# A helical minibinder against a YbaB/EbfC family protein

The binder covers a largely helical surface of an Actinoallomurus YbaB/EbfC family nucleoid-associated protein. Two stretches of the target supply leucines, methionines and phenylalanines bordered by charged residues, with a short loop at one end. The binder, 70 residues long, lays two helices along this surface.

Target sequence: MTMPDPEDPSAPHLDAGMRRILTDFESEMEPLRALRQEMAELRGKGEAAGGQVTVEVTAAGVLTGVEFGPRALRLDRQALSAAILEASGKAVEDATTRLAELMGEGMAPFIEEADRFLDGLA

Starting binder: SRIFLYKITKKVIDILLERHDQVKEPFEDLIDKSDDDDDDVDDALEEALEMMMMLKKEMKEVMKIIQKLL

In silico complex, binder last:
Amino acid sequence: MTMPDPEDPSAPHLDAGMRRILTDFESEMEPLRALRQEMAELRGKGEAAGGQVTVEVTAAGVLTGVEFGPRALRLDRQALSAAILEASGKAVEDATTRLAELMGEGMAPFIEEADRFLDGLA
Amino acid sequence: SRIFLYKITKKVIDILLERHDQVKEPFEDLIDKSDDDDDDVDDALEEALEMMMMLKKEMKEVMKIIQKLL
Repeated sequence: MTMPDPEDPSAPHLDAGMRRILTDFESEMEPLRALRQEMAELRGKGEAAGGQVTVEVTAAGVLTGVEFGPRALRLDRQALSAAILEASGKAVEDATTRLAELMGEGMAPFIEEADRFLDGLA
Repeated sequence: SRIFLYKITKKVIDILLERHDQVKEPFEDLIDKSDDDDDDVDDALEEALEMMMMLKKEMKEVMKIIQKLL
């Protein structure tokens, strides 16, 4: 898109052309904002001890929850600790898989739209 | 390593969105002032447009690099 000629009385006002560029600039960021929100909401889950221990983590691997089933506390302390570690490792693995899928799907639209914008300005 | 990639990617996205807002807000203000036919405002608009173009090129290249690391 070329800049309007400000000395042509029939040309659109410069404000209209610039507002369109601003709108395009803003709309191009929507996939990136969506990706950021989805990454922040992403959780991985893992279980151990036959489902009696369940762990939830963020995309960064930070624990957000530990759930015990009805028979989880029948485990001795060492077995319960081991189950929590096992479930945590699986939760991190799940979060990593989901993150890779999310990022693979989420970046392509942003890159394609940025290519169109930059090509249109050249 | 995988947690490190997440932290880098999140930080990069946060920075890009913050820089986008930092360029957008002055540009909006300058558009409103351009109706006054002020040459200094028009020069500032051209400079802001160049900054938007540079930012989009940088954002595209950074996101391509991150996508390849996946």

All structures and binding effects here are computational predictions, with no experimental measurement behind them. Each mutant is built on the current lead and compared with it.

## The ends of the binder's helices

K57V, in binder helix 2, leaves predicted binding essentially unchanged. The lysine lies against target Leu118, whereas valine finds no lasting partner, so that contact appears dispensable. The starting design remains the lead.

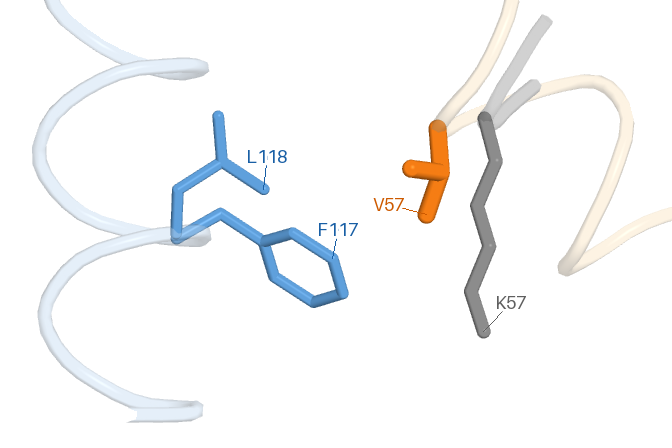
K57V near target Phe117 and Leu118, with the old side chain in gray, the new one in orange and target residues in blue. Only one of the repeated predictions is pictured each time, with dashes for its possible hydrogen bonds; the description keeps to bonds found in a majority of the models.

With L70F, at the binder's C-terminus, predicted binding is greatly improved. Leucine reaches only target Met103, while phenylalanine also covers Leu99 and Ala100. The broad ring probably buries more of this nonpolar patch, and the mutant becomes the current lead.

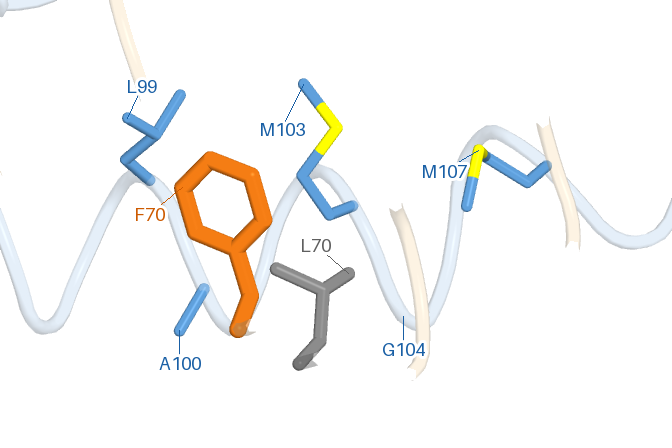
L70F with target Leu99, Ala100, Met103, Gly104 and Met107.

R2K, at the start of helix 1, makes no real difference to predicted binding and is not kept. Both long, basic side chains rest against target Thr96, so the guanidinium group seems to offer nothing special.

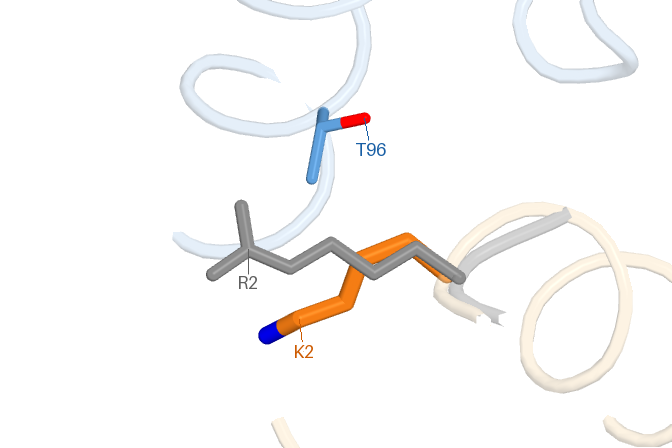
R2K beside target Thr96.

Predicted binding is also about the same with S34N, at the far end of helix 1. Serine only grazes target Leu14, and asparagine makes no consistent contact, as suits a peripheral position. Serine stays.

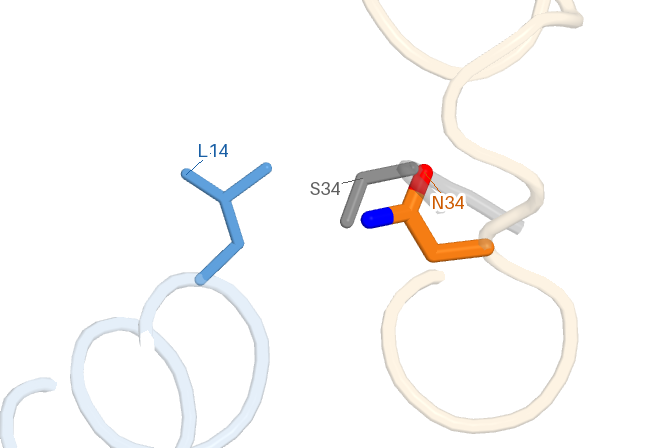
S34N near target Leu14.

I3F leaves predicted binding effectively unchanged. Isoleucine sits against Ala60 in the target's loop, and phenylalanine extends to Gly61 and Val92 as well. The extra reach brings no evident benefit, and the lead keeps isoleucine.

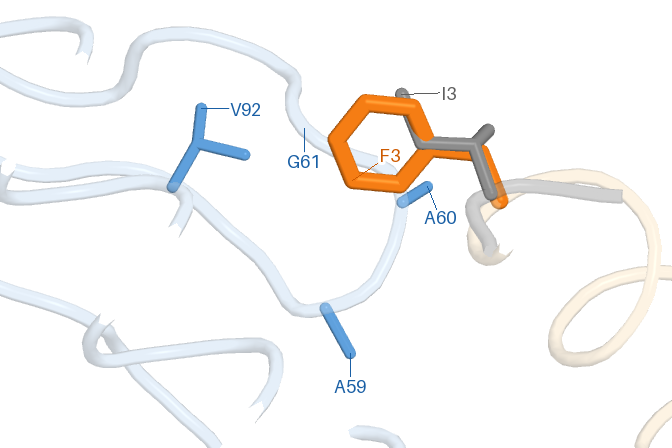
I3F with target Ala59, Ala60, Gly61 and Val92.

## The long faces of the two helices

K10A/L17I, both in helix 1, improves predicted binding and becomes the current lead. Residue 10 only skims the target, at Met39 as lysine and at Arg36 and Met39 as alanine. Leu17 touches target Met29, Leu32, Arg33 and Arg36, of which isoleucine keeps Met29 and Arg33. Meanwhile, binder Asp14 settles against target Arg36, and binder Asp21 forms a salt bridge with Arg33. Removing a positive charge and reshaping residue 17 may help these arginines meet the binder's aspartates, but neither change is tested alone.

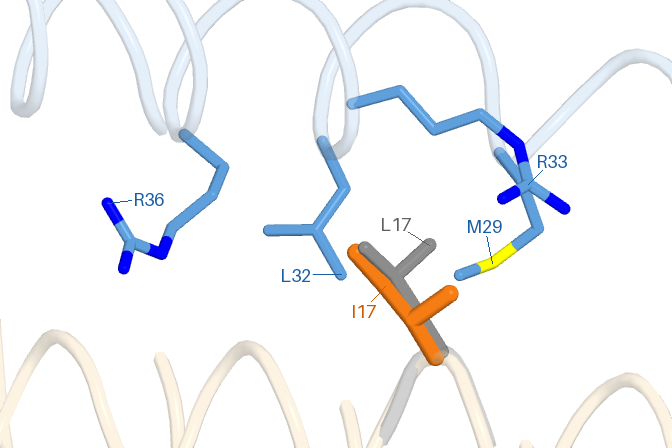
L17I with target Met29, Leu32, Arg33 and Arg36.

For K24N/M59F, predicted binding is reduced, and the pair is dropped. Asparagine in helix 1 trades the lysine's salt bridge with target Glu26 for a hydrogen bond and loses touch with Leu22. In helix 2, phenylalanine meets the same target residues as methionine, Met29 and Phe110. The lost charge pair is a plausible cause, though the stiffer ring could also contribute.

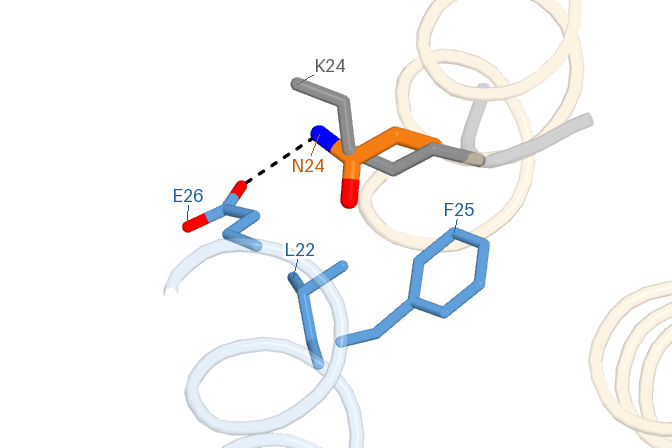
K24N with target Leu22, Phe25 and Glu26.

E28P reduces predicted binding too, so glutamate stays. Proline keeps the contact with target Leu22 and removes a negative charge close to target Glu26. However, it lacks a backbone amide hydrogen and may distort helix 1, which would fit binder Phe27 slipping off target Ile21 and binder Ile31 off Leu22.

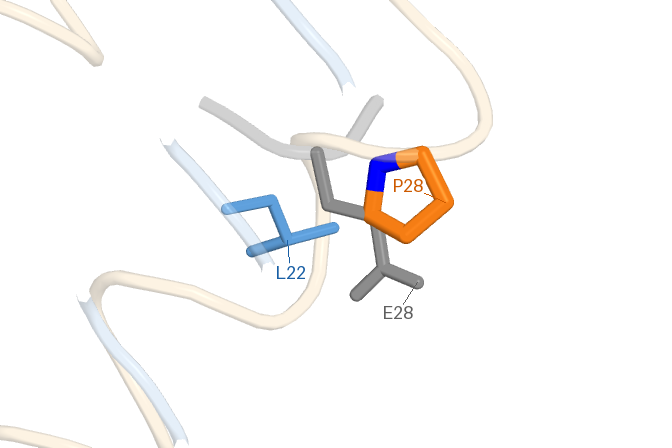
E28P beside target Leu22.

Y6F has no appreciable effect on predicted binding and is not adopted. Either ring nestles among target Met39, Ala59, Ala60 and Leu99, suggesting that the hydroxyl contributes little.

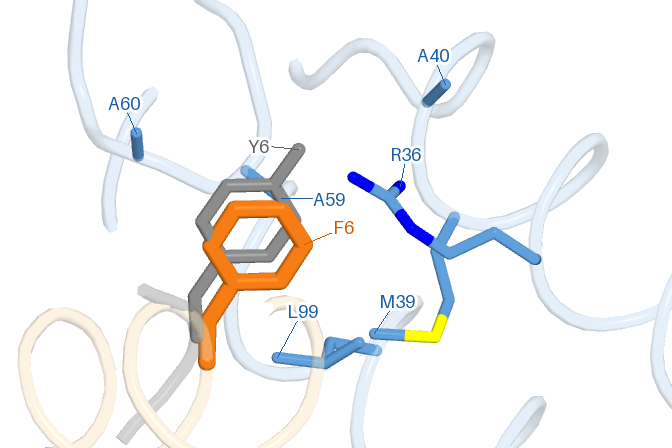
Y6F with target Arg36, Met39, Ala40, Ala59, Ala60 and Leu99.

With I66D, late in helix 2, predicted binding is reduced. Aspartate still touches target Met107, but puts a charge where isoleucine offers hydrocarbon. The likely costs are stripping water from the carboxylate and weakening the helix. Isoleucine is retained.

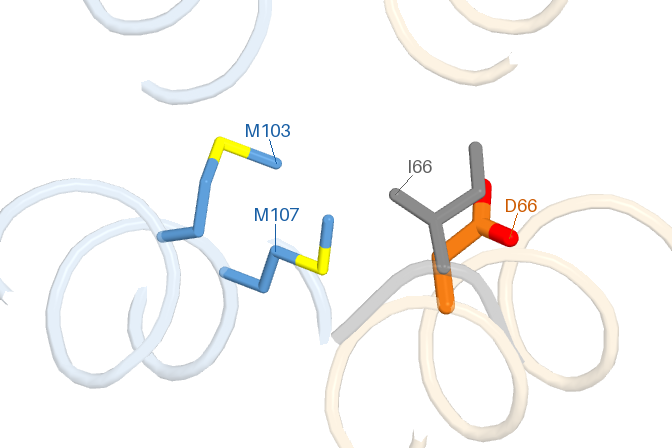
I66D with target Met103 and Met107.

## Helix 1 around target Leu32

R2G/I17V leaves predicted binding about where it was, and the lead stands. Glycine only brushes target Thr96 and Leu99, giving up the arginine's firmer contact with Thr96. Valine keeps target Met29 but no longer reaches Arg33. Both trimmed contacts seem expendable, although the two effects could offset each other.

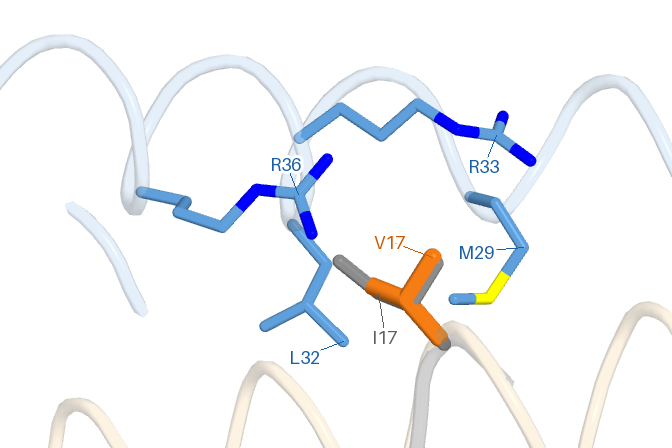
I17V with target Met29, Leu32, Arg33 and Arg36.

L16Q reduces predicted binding and is discarded. The contacts hardly explain this, since leucine only grazes target Met29, and glutamine grazes Met29 and Leu32. A polar amide may sit poorly beside this nonpolar surface, or leucine may help hold the binder's helices together.

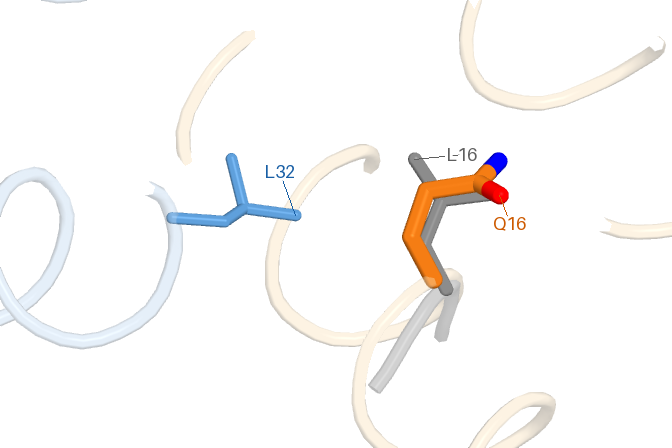
L16Q near target Leu32.

Predicted binding is sharply reduced by I13S. Isoleucine fits against target Leu32, Arg36 and Met39, while serine makes only glancing contact with Leu32 and Arg36. The small polar side chain probably leaves a gap in the hydrophobic core of the interface. Ile13 stays.

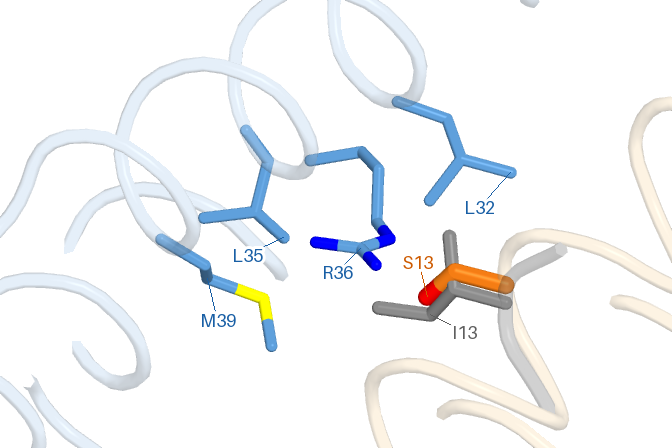
I13S with target Leu32, Leu35, Arg36 and Met39.

## The outer patches and the target's phenylalanines

F27V/K57L leaves predicted binding roughly unchanged and is not carried forward. In helix 1, Phe27 spans target Met18, Ile21 and Leu22, whereas valine holds only Leu22. Leucine at 57 keeps the lysine's contact with target Leu118. Binder Leu49 picks up target Met18, perhaps compensating for the missing ring.

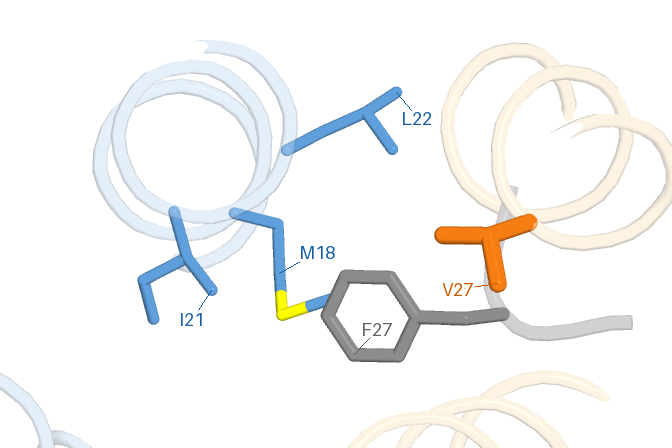
F27V with target Met18, Ile21 and Leu22.

I3A lowers predicted binding, so the lead keeps Ile3. Alanine scarcely reaches target Ala60, which isoleucine contacts firmly. Given the tolerance for phenylalanine, this position seems to need a minimum of nonpolar bulk, beyond which more adds little.

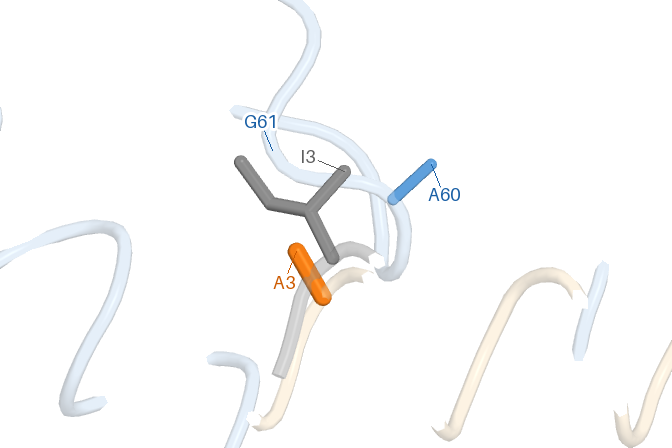
I3A beside target Ala60 and Gly61.

K56M, midway along helix 2, improves predicted binding and becomes the current lead. The lysine lies among target Phe25, Phe117 and Leu118 and forms a salt bridge with target Glu28. Methionine gives up the charge pairing but still touches all of these residues, and adds Phe110 and Ala114. A flexible, uncharged chain apparently suits this aromatic pocket well enough to outweigh the lost salt bridge.

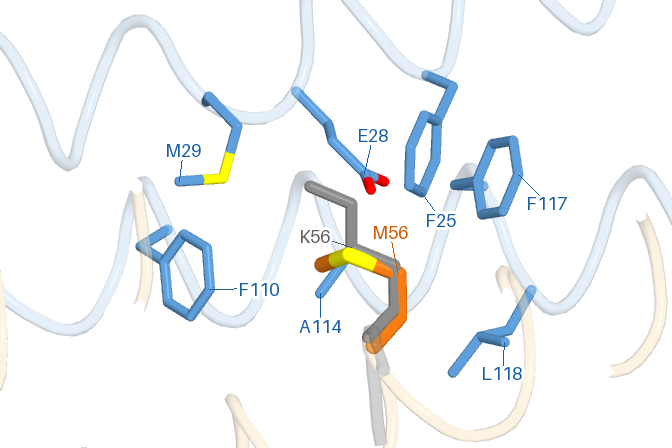
K56M with target Phe25, Glu28, Met29, Phe110, Ala114, Phe117 and Leu118.

With R2L, predicted binding is essentially unchanged, and arginine stays. Leucine leans on target Thr96 as arginine does. Together with the lysine and glycine mutants, this suggests that position 2 cares little about charge or size.

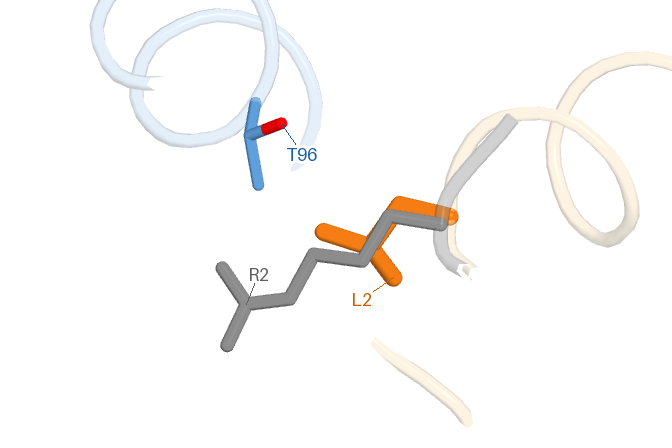
R2L beside target Thr96.

## The whole interface

The best design carries K10A/L17I/K56M/L70F. Its predicted binding is greatly improved over the start, and its interface is modelled with confidence.

Final binder: SRIFLYKITAKVIDILIERHDQVKEPFEDLIDKSDDDDDDVDDALEEALEMMMMLMKEMKEVMKIIQKLF

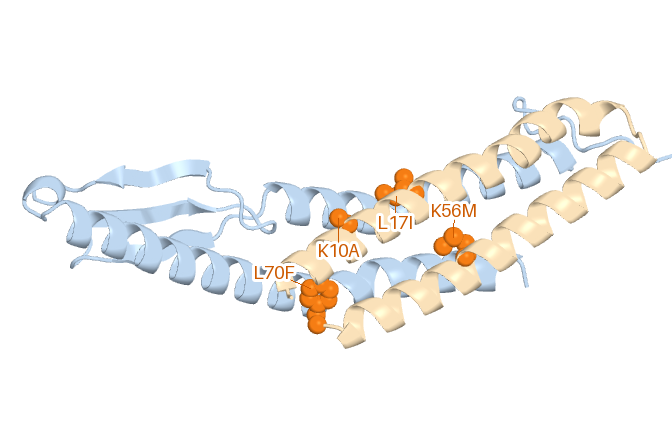
The final complex, with the target in pale blue, the binder in pale orange and side chains that differ from the start as orange spheres.

The predictions favor well-fitted nonpolar side chains along both helices. The clearest cases are a substantial hydrophobe at binder position 13 against target Leu32 and Met39, an aromatic ring at 70 over target Leu99, Ala100 and Met103, and methionine at 56 among the target's phenylalanines. Binder positions 3, 16 and 66 also do best with sizeable nonpolar residues, and position 6 accepts tyrosine or phenylalanine. Ala10 and Ile17 are favored as a pair.

Around this core, the model pairs binder Asp14, Asp21 and Lys24 with target Arg36, Arg33 and Glu26, respectively, though no mutant isolates these salt bridges. Binder positions 2, 34 and 57 tolerate the changes tried. The predictions argue against shrinking residues 3 or 13, placing polar or charged groups at 13, 16 or 66, introducing proline at 28, and combining Asn24 with Phe59.